# Reading a nanobody interface on a transglutaminase-superfamily protein

The target was a transglutaminase-superfamily protein from the bacterium *Thermosporothrix hazakensis*; the chain used may be one domain of it. The binder was a nanobody, a single antibody domain that recognises its target mostly through three loops, CDR1, CDR2 and CDR3. No laboratory measurements entered this account: the structures and the effects on binding were all computed. Residues are numbered sequentially along each chain.

Target sequence: MTGYLSHEEALPAVTPLQRGKALLVTAQVLLRLHLLRLRRDAAKEWQYVHRCLDMPHNRMLLEHLSPEKLFRFLRHELLWCQLVTQCIMPHALCLERSLAFCVYLQTLGVPAQMVIGRNLFGKLDEYPFHAWVEVAGIVGNDIAEVQTGYAVVERIP

Starting nanobody sequence: DVQLVESGGGLVQPGGSLRLSCAASGRNFSTAAMGWFRQAPGKEREFVVAISWSGRTHDAVSLEGRFTISRDNAKNTVYLQINSLRPEDTAVYYCASIHFVGPPDGNGFDFKEYWGQGTLVTVSS

This is the structural model for those sequences.
């Protein structure tokens, strides 16, 4: 059974130690974000978001992957990140989930960016902004149409 | 409480260049993203270019790099350099600032945006 999953779905190998570290770092970031929110200082919170995504990273070589394999890798890792996010911050919305996923991927060495967009076509909804994660032009945690439906107003890093 | 005033619009010939300025007053802009939008007569407002608080820029792909944004935090001013002007660039250009305001009551994150009154750019045929 195990051999069936290994080579033809050949995603970059993530060891249990690497995944454990990424989950731990992600949890630490979400907990720190929660504590910062208790102080109700949006500028400091926003600076923290930017600081989280300026951390040095070891690069995973993803250049040989087809877009389909990269997408499958991102979706597989998203499931792990969602588990820790649900445990630490069960009411997380798009910004918190995207920060968590971007931190998770960066800890694995994946060059991920968090993107914040403003709805180009939105009505007078109260929340015209959205956040998602991109790796090499692939949207990791949302539908691809976010790239054409939103004006990019922030990309971190 | 935030006021944005655009200037530098006017009549230009095709192929020319123009530099727009957006002076900001009020709140601290060091943690705001800034952007330019434009609206041609009879069309919807469209995104042109944005600059993050850290200085990274993002532009609309359809504009082919002809639009460059920069910011001077000491002067609380944002600039838009428009090169190789074409008649289809004729529009009112709006400056916008976008501030992270933290989570609203129990519903997650929010951003607040402020807009200038616009400056008209006309490219004669």
């Amino acid at each position: 059974m195990t051999g069936y999953l290994s080579h033809e779905e050949a995603l970059p190998a993530v060891t249990p130690l690497q995944r454990g570290k990424a989950l731990l770092v992600t949890a630490q970031v979400l907990l720190r974000l929660h504590l910062l929110r208790l102080r109700r200082d949006a500028a400091k919170e926003w600076q923290y978001v930017h600081r989280c995504l300026d951390m040095p990273h070891n690069r995973m070589l993803l250049e040989h992957l087809s877009p389909e394999k990269l997408f499958r890798f991102l979706r597989h890792e998203l499931l792990w990140c969602q588990l820790v996010t649900q445990c630490i911050m069960p009411h997380a919305l798009c910004l918190e989930r995207s920060l968590a996923f971007c931190v998770y991927l960066q800890t694995l060495g994946v060059p991920a960016q968090m993107v914040i967009g403003r709805n180009l076509f939105g009505k007078l909804d109260e929340y015209p902004f959205h956040a998602w994660v991109e790796v090499a032009g692939i949207v990791g945690n949302d539908i691809a149409e976010v790239q054409t439906g939103y004006a990019v107003v922030e990309r971190i890093p | 409480d935030v006021q944005l005033v655009e200037s530098g619009g006017g009549l230009v010939q095709p192929g020319g260049s123009l530099r727009l300025s957006c002076a900001a007053s009020g709140r601290n802009f060091s943690t705001a993203a800034m952007g330019w939008f434009r609206q041609a007569p009879g069309k919807e407002r469209e995104f042109v270019v944005a600059i993050s608080w850290s200085g990274r820029t993002h532009d609309a792909v359809s504009l082919e790099g002809r639009f460059t944004i920069s910011r001077d935090n000491a002067k609380n001013t944002v600039y838009l350099q428009i090169n190789s002007l074409r008649p289809e660039d004729t529009a009112v250009y709006y400056c916008a600032s976008i501030h992270f305001v933290g989570p609203p009551d129990g519903n997650g994150f929010d951003f607040k945006e402020y807009w200038g009154q616009g400056t008209l750019v006309t490219v004669s045929s």

The site on the target combined a greasy surface with a charged rim. Ala42, Trp46, Leu95, Ile116, Phe129, Ala151 and Val153 offered nonpolar surface, while Arg37, Arg40, Asp41, Glu45, Glu96, Arg118, Glu154 and Arg155 supplied charge. Helices, strands and loops all contributed. Each design below carried two mutations and was compared with the incumbent, the best design up to that point.

## 1. His58 to Asp, Glu113 to Tyr

In the binder's CDR2, His58 lay against the target's Val152 and Arg155. In CDR3, Glu113 formed a salt bridge with the target's Arg118 and also touched Phe129. The mutations replaced them with Asp58 and Tyr113.

The pair was predicted to be damaging, so the starting design remained the incumbent. The model gave no reliable placement for either new side chain. A likely factor is that Tyr113, being uncharged, could not replace the salt bridge to Arg118.

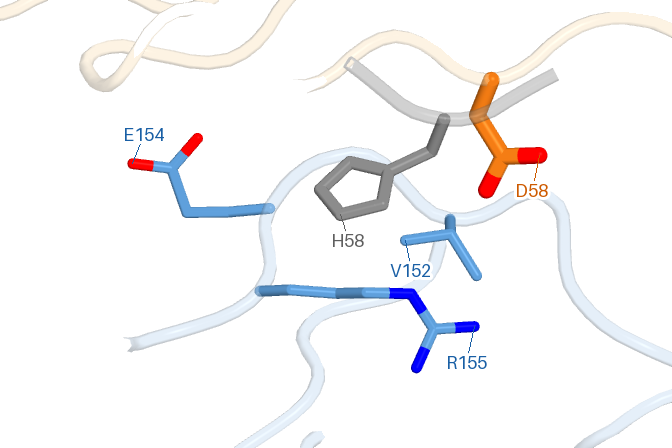
His58 to Asp, with the old side chain in gray, the new one in orange and the target's Val152, Glu154 and Arg155 in blue. Only one of the repeated predictions is pictured each time, with dashes for its possible hydrogen bonds; only those that persist from model to model count as bonds in the text.

## 2. Asn107 to Pro, Gly108 to Arg

Both positions sat in CDR3. Asn107 had no lasting contact with the target, and Gly108 only grazed Leu93 and Glu96. The mutations introduced a rigid proline and a long, positively charged arginine.

These changes were predicted to be tolerated, with no real gain or loss, and the incumbent was kept. Pro107 still made no steady contact, while Arg108 settled against Leu93. One added contact at the edge of the interface was probably too little to shift the balance.

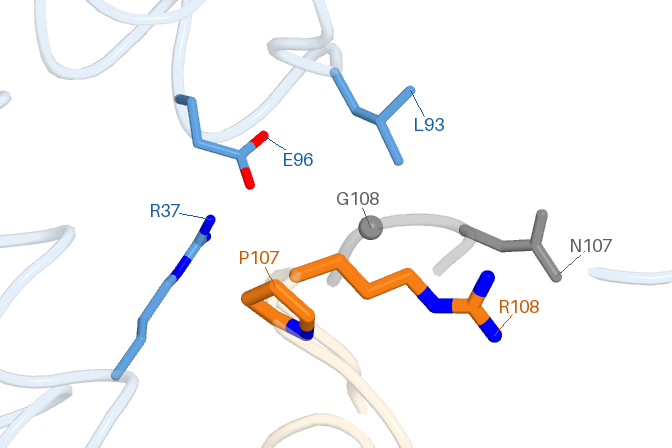
Gly108 to Arg and Asn107 to Pro, with the target's Arg37, Leu93 and Glu96.

## 3. Phe111 to Trp, Glu113 to Ser

Phe111, in CDR3, rested among the target's Trp46, Ile116 and Phe129. Its neighbour Glu113 held the salt bridge to Arg118. Here Phe111 became the larger aromatic Trp, and Glu113 became the small, uncharged Ser.

The modelled interface deteriorated, and the incumbent stood. Neither replacement could be placed with confidence. Serine carries no charge to pair with Arg118, which may have contributed, although the effect of Trp111 cannot be separated from it.

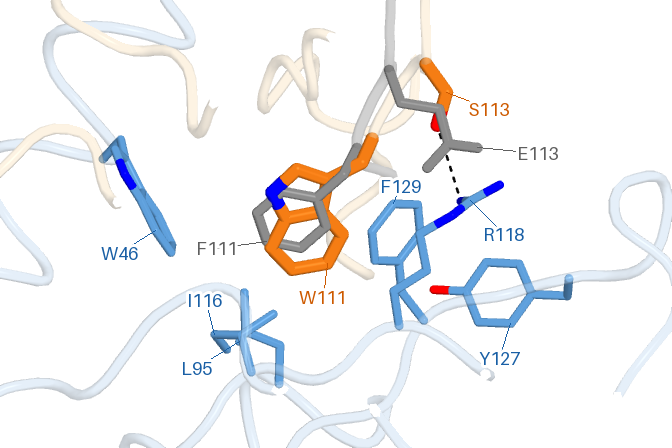
Phe111 to Trp and Glu113 to Ser, with the target's Trp46, Leu95, Ile116, Arg118, Tyr127 and Phe129.

## 4. Ala33 to Leu, Gly108 to Tyr

Ala33, in CDR1, lightly touched the target's Val153 and Glu154. Gly108, in CDR3, skimmed Leu93 and Glu96. Both gained much larger side chains, Leu33 and Tyr108.

This design was predicted to be damaging and was not carried forward. The model was unsure where either new residue sat. One plausible reason is that nonpolar Leu33 had nothing polar to offer the charged Glu154.

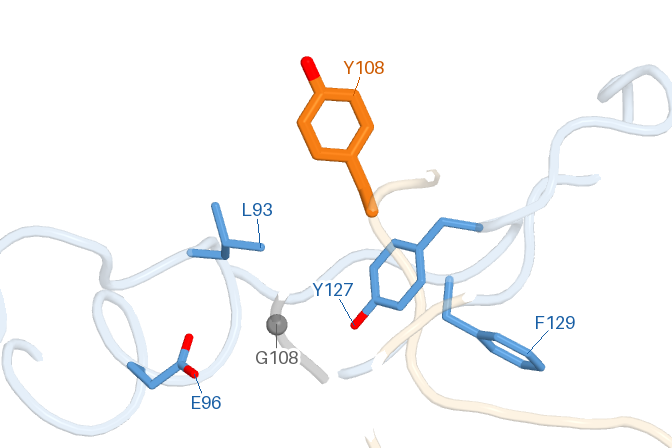
Gly108 to Tyr, laid onto the earlier design's pose, with the target's Leu93, Glu96, Tyr127 and Phe129.

## 5. Ala33 to Val, Phe100 to Leu

Ala33 was changed again, this time to the smaller nonpolar Val. Alongside it, Phe100 in CDR3 became Leu. Phe100 had been a central contact, lying against the target's Ala42, Glu45, Trp46 and Leu95.

The incumbent survived, since the prediction for this pair was again unfavourable. No dependable contacts could be read for Val33 or Leu100. Leucine is smaller than phenylalanine and lacks its aromatic ring, so it may have covered Trp46 and its neighbours less well.

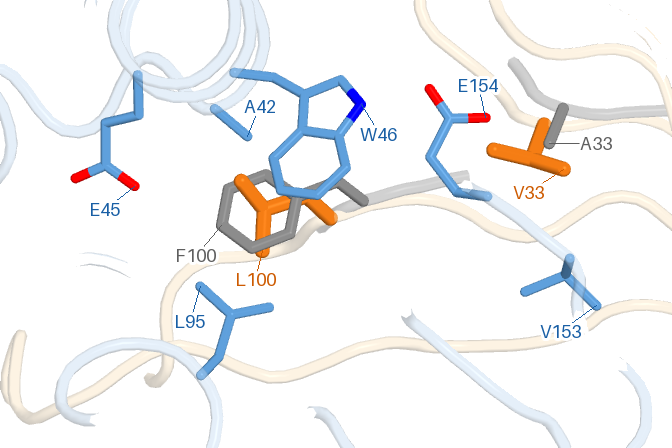
Phe100 to Leu and Ala33 to Val, with the target's Ala42, Glu45, Trp46, Leu95, Val153 and Glu154.

## 6. Ala50 to Asp, Ser52 to Met

In CDR2, Ala50 fitted against the target's Val153, and Ser52 came within light reach of Glu154. The mutations put a negative charge at position 50 and a long, nonpolar side chain at position 52.

Together they were predicted to be severely damaging, and the incumbent did not change. Neither side chain had a trustworthy modelled position. A charged Asp50 would be a poor partner for nonpolar Val153, though Met52 may share the blame.

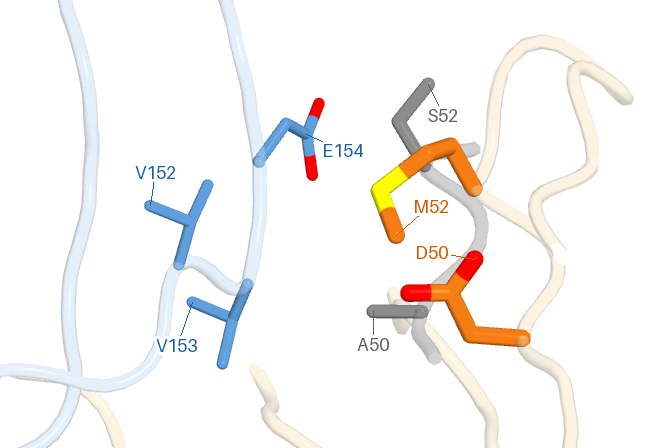
Ser52 to Met and Ala50 to Asp, with the target's Val152, Val153 and Glu154.

## 7. Ser30 to Gly, Phe109 to Leu

Ser30, in CDR1, had no steady contact with the target. Phe109, in CDR3, lay against Glu45, Leu95 and Glu96. They became Gly30 and Leu109.

The design was predicted to be tolerated, performing about as well as the incumbent, which was retained. Leu109 kept Leu95 and Glu96, exchanged Glu45 for Arg37, and gained a hydrogen bond from its backbone to Glu96. Elsewhere, the binder's Trp53 gave up its hydrogen bond to His50 and made one through its backbone to Glu154. These gains and losses may roughly have cancelled.

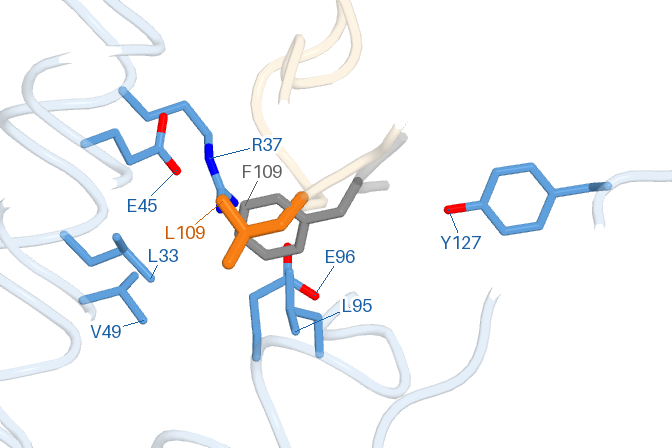
Phe109 to Leu, with the target's Leu33, Arg37, Glu45, Val49, Leu95, Glu96 and Tyr127.

## 8. His58 to Asn, Phe109 to Tyr

His58 still touched Val152 and Arg155, and Phe109 still lay against Glu45, Leu95 and Glu96. This time His58 became the neutral, polar Asn, while Phe109 kept its aromatic ring but gained a hydroxyl as Tyr.

The pair was predicted to be advantageous, and this design became the new incumbent. Asn58 kept Val152 but let go of Arg155, and Tyr109 moved to the target's Tyr127. The binder's Asp110 gained contact with Leu95 and a backbone hydrogen bond to Tyr127, despite sitting near the like-charged Glu96. Tyrosine's mix of ring and hydroxyl may have suited this partly polar surface, but the two mutations were not tested apart.

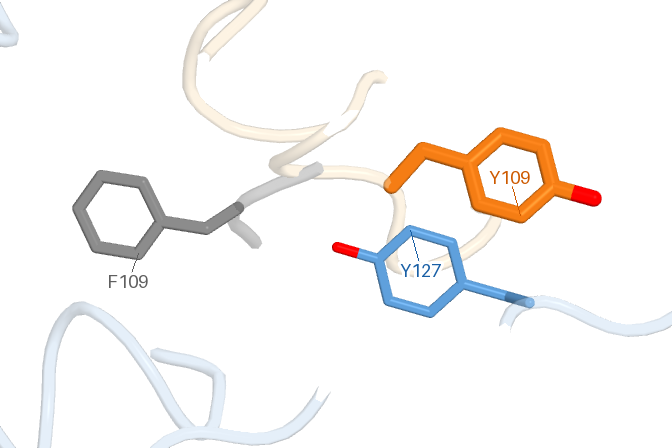
Phe109 to Tyr, with the old binder laid onto the new pose, and the target's Tyr127.

## 9. Pro103 to Thr, Phe111 to Arg

In the new incumbent, Pro103 of CDR3 rested on the target's Arg37. Phe111 touched Trp46, Leu95, Ile116 and Phe129, and its backbone hydrogen-bonded to Tyr127. The mutations made position 103 polar and position 111 positively charged.

A large loss was predicted, leaving the incumbent in place. The model could not settle either new residue. The likeliest problem is Arg111, whose charge was a poor match for such nonpolar surroundings.

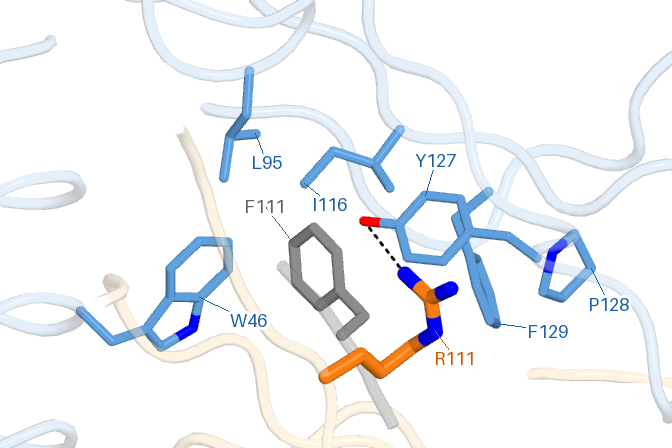
Phe111 to Arg, with the target's Trp46, Leu95, Ile116, Tyr127, Pro128 and Phe129.

## 10. Asn28 to Gln, Val101 to Leu

Both mutations were conservative. Asn28, in CDR1, made no steady contact, and Val101, in CDR3, only brushed the target's Ala42. Each side chain grew slightly, to Gln28 and Leu101.

Even so, the modelled interface deteriorated sharply, and the incumbent was kept. Gln28 now grazed Ala43, Leu101 still brushed Ala42, and the binder's Glu113 gained side-chain contact with Arg118. Nothing in these contacts explains so large a loss.

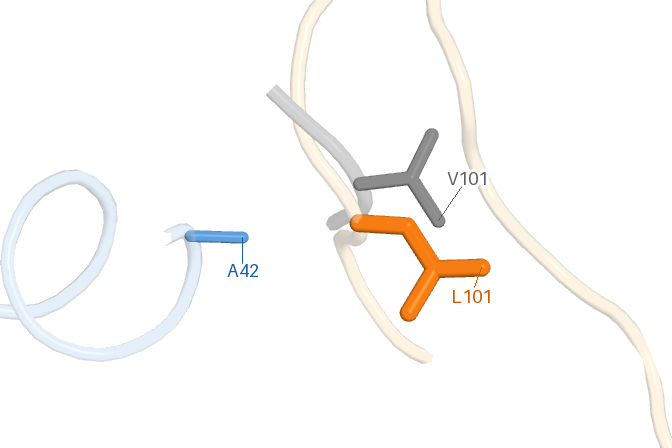
Val101 to Leu, with the target's Ala42.

## 11. Gly102 to Tyr, Asn107 to Arg

Gly102, in CDR3, had only a faint contact with the target's Ala42 and Glu45, and Asn107 had no steady one. The mutations placed a large aromatic residue at 102 and a positive charge at 107.

The modelled interface improved, and this design replaced the incumbent. Tyr102 lay against Arg37, Arg40, Asp41, Ala42 and Glu45, with side-chain hydrogen bonds to the backbone of Asp41 and to Glu45. Arg107 merely grazed Leu93. Tyr109 left Tyr127 for Leu93 and hydrogen-bonded to the backbone of Leu95, while Ala33 gained contact with Glu154. Pro103 lost Arg37, and Asp110 lost Leu95. Tyr102 probably helped by bringing both a ring and a polar group to a mixed surface.

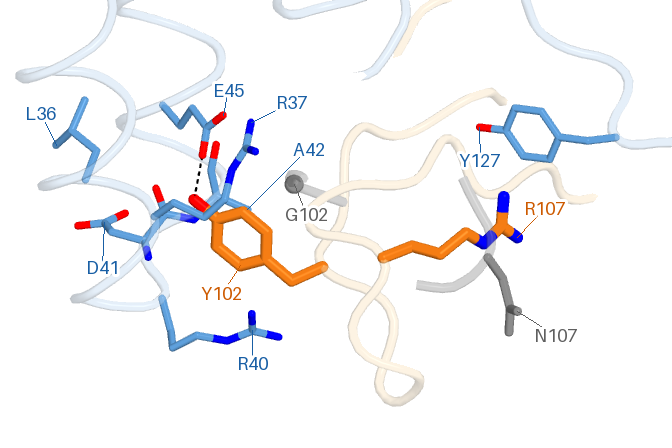
Gly102 to Tyr and Asn107 to Arg, with the target's Leu36, Arg37, Arg40, Asp41, Ala42, Glu45 and Tyr127.

## 12. Ser52 to Met, Ile98 to Gln

Ser52 again made slight contact with the target's Glu154. Ile98, in CDR3, was buried more firmly against Phe129 and Val153. They were changed to Met52 and the polar Gln98.

This was predicted to be strongly damaging, so the incumbent held. Neither side chain was confidently placed. Gln98 would bring a polar group to a nonpolar spot, a plausible cause, though Met52 could also have contributed.

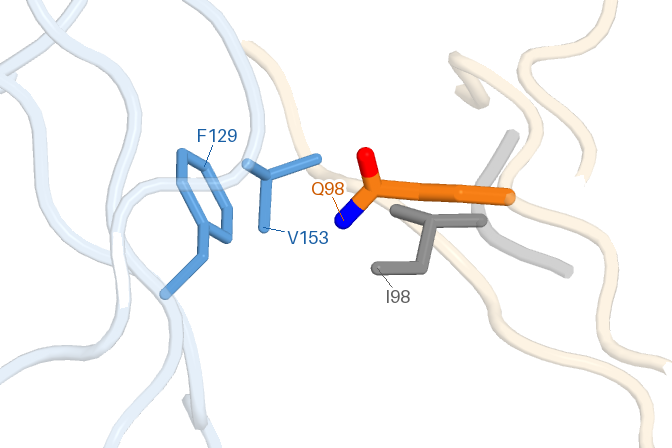
Ile98 to Gln, with the target's Phe129 and Val153.

## 13. Phe100 to Arg, Phe111 to Asp

These mutations replaced two aromatic anchors with charged residues. Phe100 had covered the target's Ala42, Glu45, Trp46 and Leu95. Phe111 had lain against Trp46, Leu95, Ile116 and Phe129.

The predicted effect was severely damaging, and the incumbent remained. No reliable contacts were modelled for Arg100 or Asp111. Charge is costly to bury against nonpolar side chains, which probably explains much of the loss, even with Glu45 near position 100.

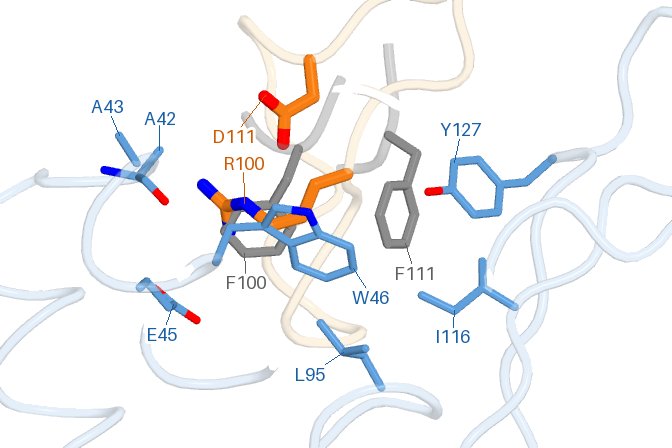
Phe100 to Arg and Phe111 to Asp, laid onto the earlier design's pose, with the target's Ala42, Ala43, Glu45, Trp46, Leu95, Ile116 and Tyr127.

## 14. Ser52 to Arg, Tyr102 to Asn

Ser52 lightly touched Glu154. Tyr102 spanned Arg37, Arg40, Asp41, Ala42 and Glu45, with its two hydrogen bonds. The mutations added a positive charge at 52 and replaced the tyrosine with a small polar residue.

The design was predicted to be far worse than the incumbent, which stayed. Arg52 reached Val153 and Glu154 but came close to the like-charged Arg155. Asn102 kept contact with Arg40 and Ala42 and hydrogen-bonded to the backbone of Asp41 and Ala42, but lost Arg37 and Glu45. Ala33 and Ala50 also lost their contacts with Glu154 and Val153. The missing aromatic ring at 102 may have mattered most, but this pair cannot prove it.

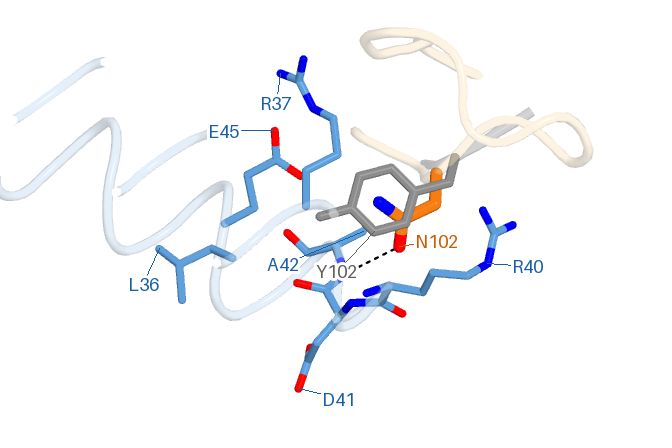
Tyr102 to Asn, with the target's Leu36, Arg37, Arg40, Asp41, Ala42 and Glu45.

## 15. Ala33 to Thr, Glu113 to Asp

Ala33 touched the target's Glu154, and Glu113 held its salt bridge to Arg118 while touching Phe129. Thr33 introduced a hydroxyl, and Asp113 kept the negative charge on a shorter side chain.

The pair was predicted to be highly advantageous, and the design became the incumbent. Thr33 hydrogen-bonded to Glu154, and Asp113 preserved both the salt bridge and the contact with Phe129. The framework residue Phe47 gained Val152 and Val153, and Trp53 gained Gln47. A polar partner for Glu154 is a reasonable explanation, though the two mutations were not separated.

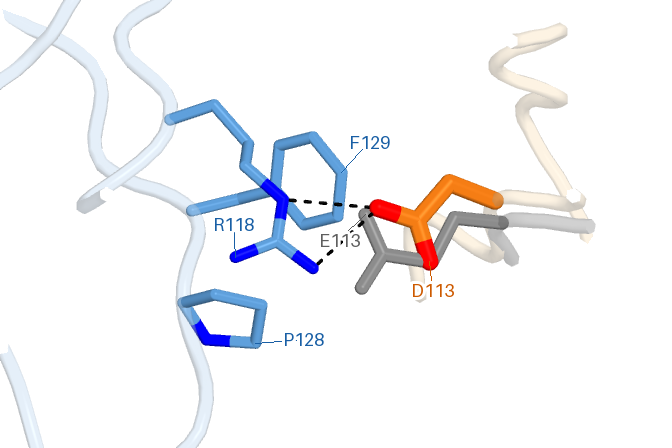
Glu113 to Asp, with the target's Arg118, Pro128 and Phe129.

## 16. Ile98 to Leu, Tyr102 to His

Ile98 lay against Phe129 and Val153, and Tyr102 retained its broad set of contacts from Arg37 to Glu45. Leu98 was a close nonpolar relative, and His102 a smaller, more polar ring.

The modelled interface deteriorated, and the incumbent was not replaced. Leu98 kept both contacts. His102 kept Arg40, Ala42 and the hydrogen bond to Glu45, but lost Arg37 and Asp41. Thr31 gained Ala43. Tyr109 exchanged Leu93 and the Leu95 backbone for the target's Leu33 and a hydrogen bond to Glu45, and Phe111 lost its backbone hydrogen bond to Tyr127. The smaller ring's reduced reach at 102 is a likely contributor.

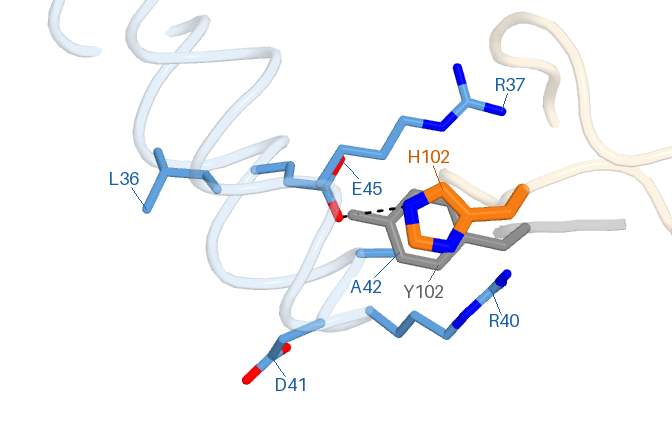
Tyr102 to His, with the target's Leu36, Arg37, Arg40, Asp41, Ala42 and Glu45.

## 17. Phe100 to Trp, Phe111 to Tyr

Both aromatic anchors were exchanged for other aromatic residues. Phe100 touched Ala42, Glu45, Trp46 and Leu95. Phe111 touched Trp46, Ile116 and Phe129 and made its backbone hydrogen bond to Tyr127.

A large loss was predicted, and the incumbent was kept. Trp100 gained Val49 but lost Glu45. Tyr111 gained Leu95, but its backbone hydrogen bond disappeared. Tyr109 gained Arg37 while losing Leu93 and its bond to the Leu95 backbone. The added bulk and polarity may have disturbed a close fit, since aromatic character alone was not enough.

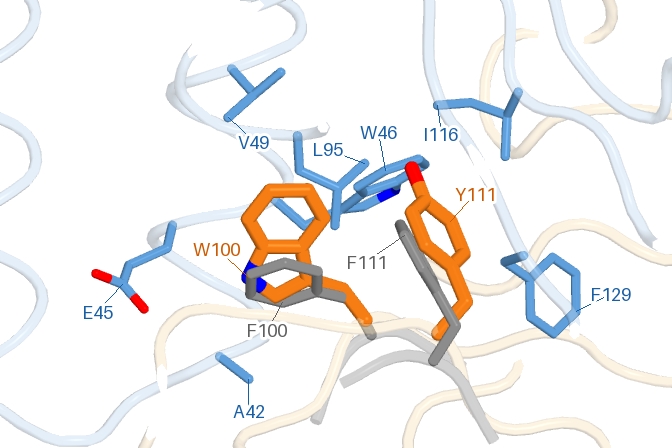
Phe111 to Tyr and Phe100 to Trp, with the target's Ala42, Glu45, Trp46, Val49, Leu95, Ile116 and Phe129.

## The best design

The best design overall was the one that introduced Thr33 and Asp113. It also carried Asn58, Tyr102, Arg107 and Tyr109, and it was predicted to be far better than the starting nanobody.

Final nanobody sequence: DVQLVESGGGLVQPGGSLRLSCAASGRNFSTATMGWFRQAPGKEREFVVAISWSGRTNDAVSLEGRFTISRDNAKNTVYLQINSLRPEDTAVYYCASIHFVYPPDGRGYDFKDYWGQGTLVTVSS

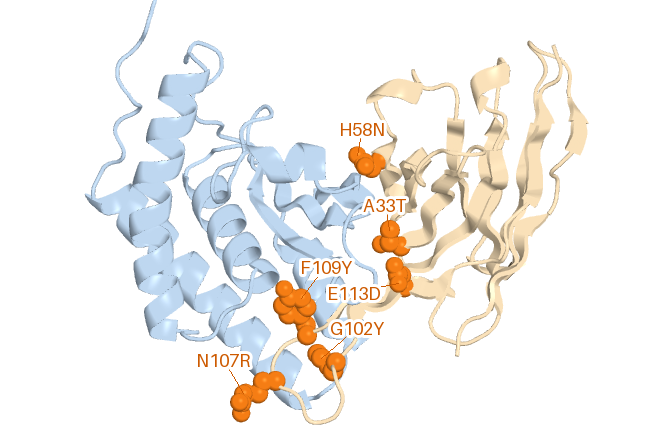
The whole final complex, with the target in pale blue, the binder in pale orange and the side chains that differ from the start as orange spheres.

## What this target wants from a binder

The predictions favored a nonpolar core in CDR3. Phe100 and Phe111 covered the surface around Trp46, Leu95, Ile116 and Phe129, and every design that altered either one was predicted to be worse, whether the replacement was charged, aliphatic or aromatic. Each came with a second mutation, so the cost of any single change remains uncertain. Ile98 belonged to the same core: Gln98 appeared in a poor design, while Leu98 kept the contacts in a design that also lost Tyr102.

Around this core, the predictions favored side chains that combine a ring with a polar group. Tyr102 served the stretch from Arg37 to Glu45, and both Asn and His there accompanied losses. Tyr109 appeared in the improved designs, whereas Leu109 was merely tolerated.

At the charged rim, position 113 appeared to need a negative charge facing Arg118. Glu and Asp both made the salt bridge, while designs with Tyr or Ser were worse. At position 33, Thr offered Glu154 a hydrogen bond, while the nonpolar Leu and Val accompanied losses. Asn58 was part of an improved design and, in the final model, hydrogen-bonded to the backbone of Val152; Asp58 appeared only in a worse one.

The main things to avoid were charge within the nonpolar core and changes to the small CDR2 residues Ala50 and Ser52, which never accompanied a gain. Positions 107 and 108 seemed more forgiving, although Tyr108 appeared in a poor design. The unexplained loss with Gln28 and Leu101 is a useful caution: contacts alone do not account for every prediction.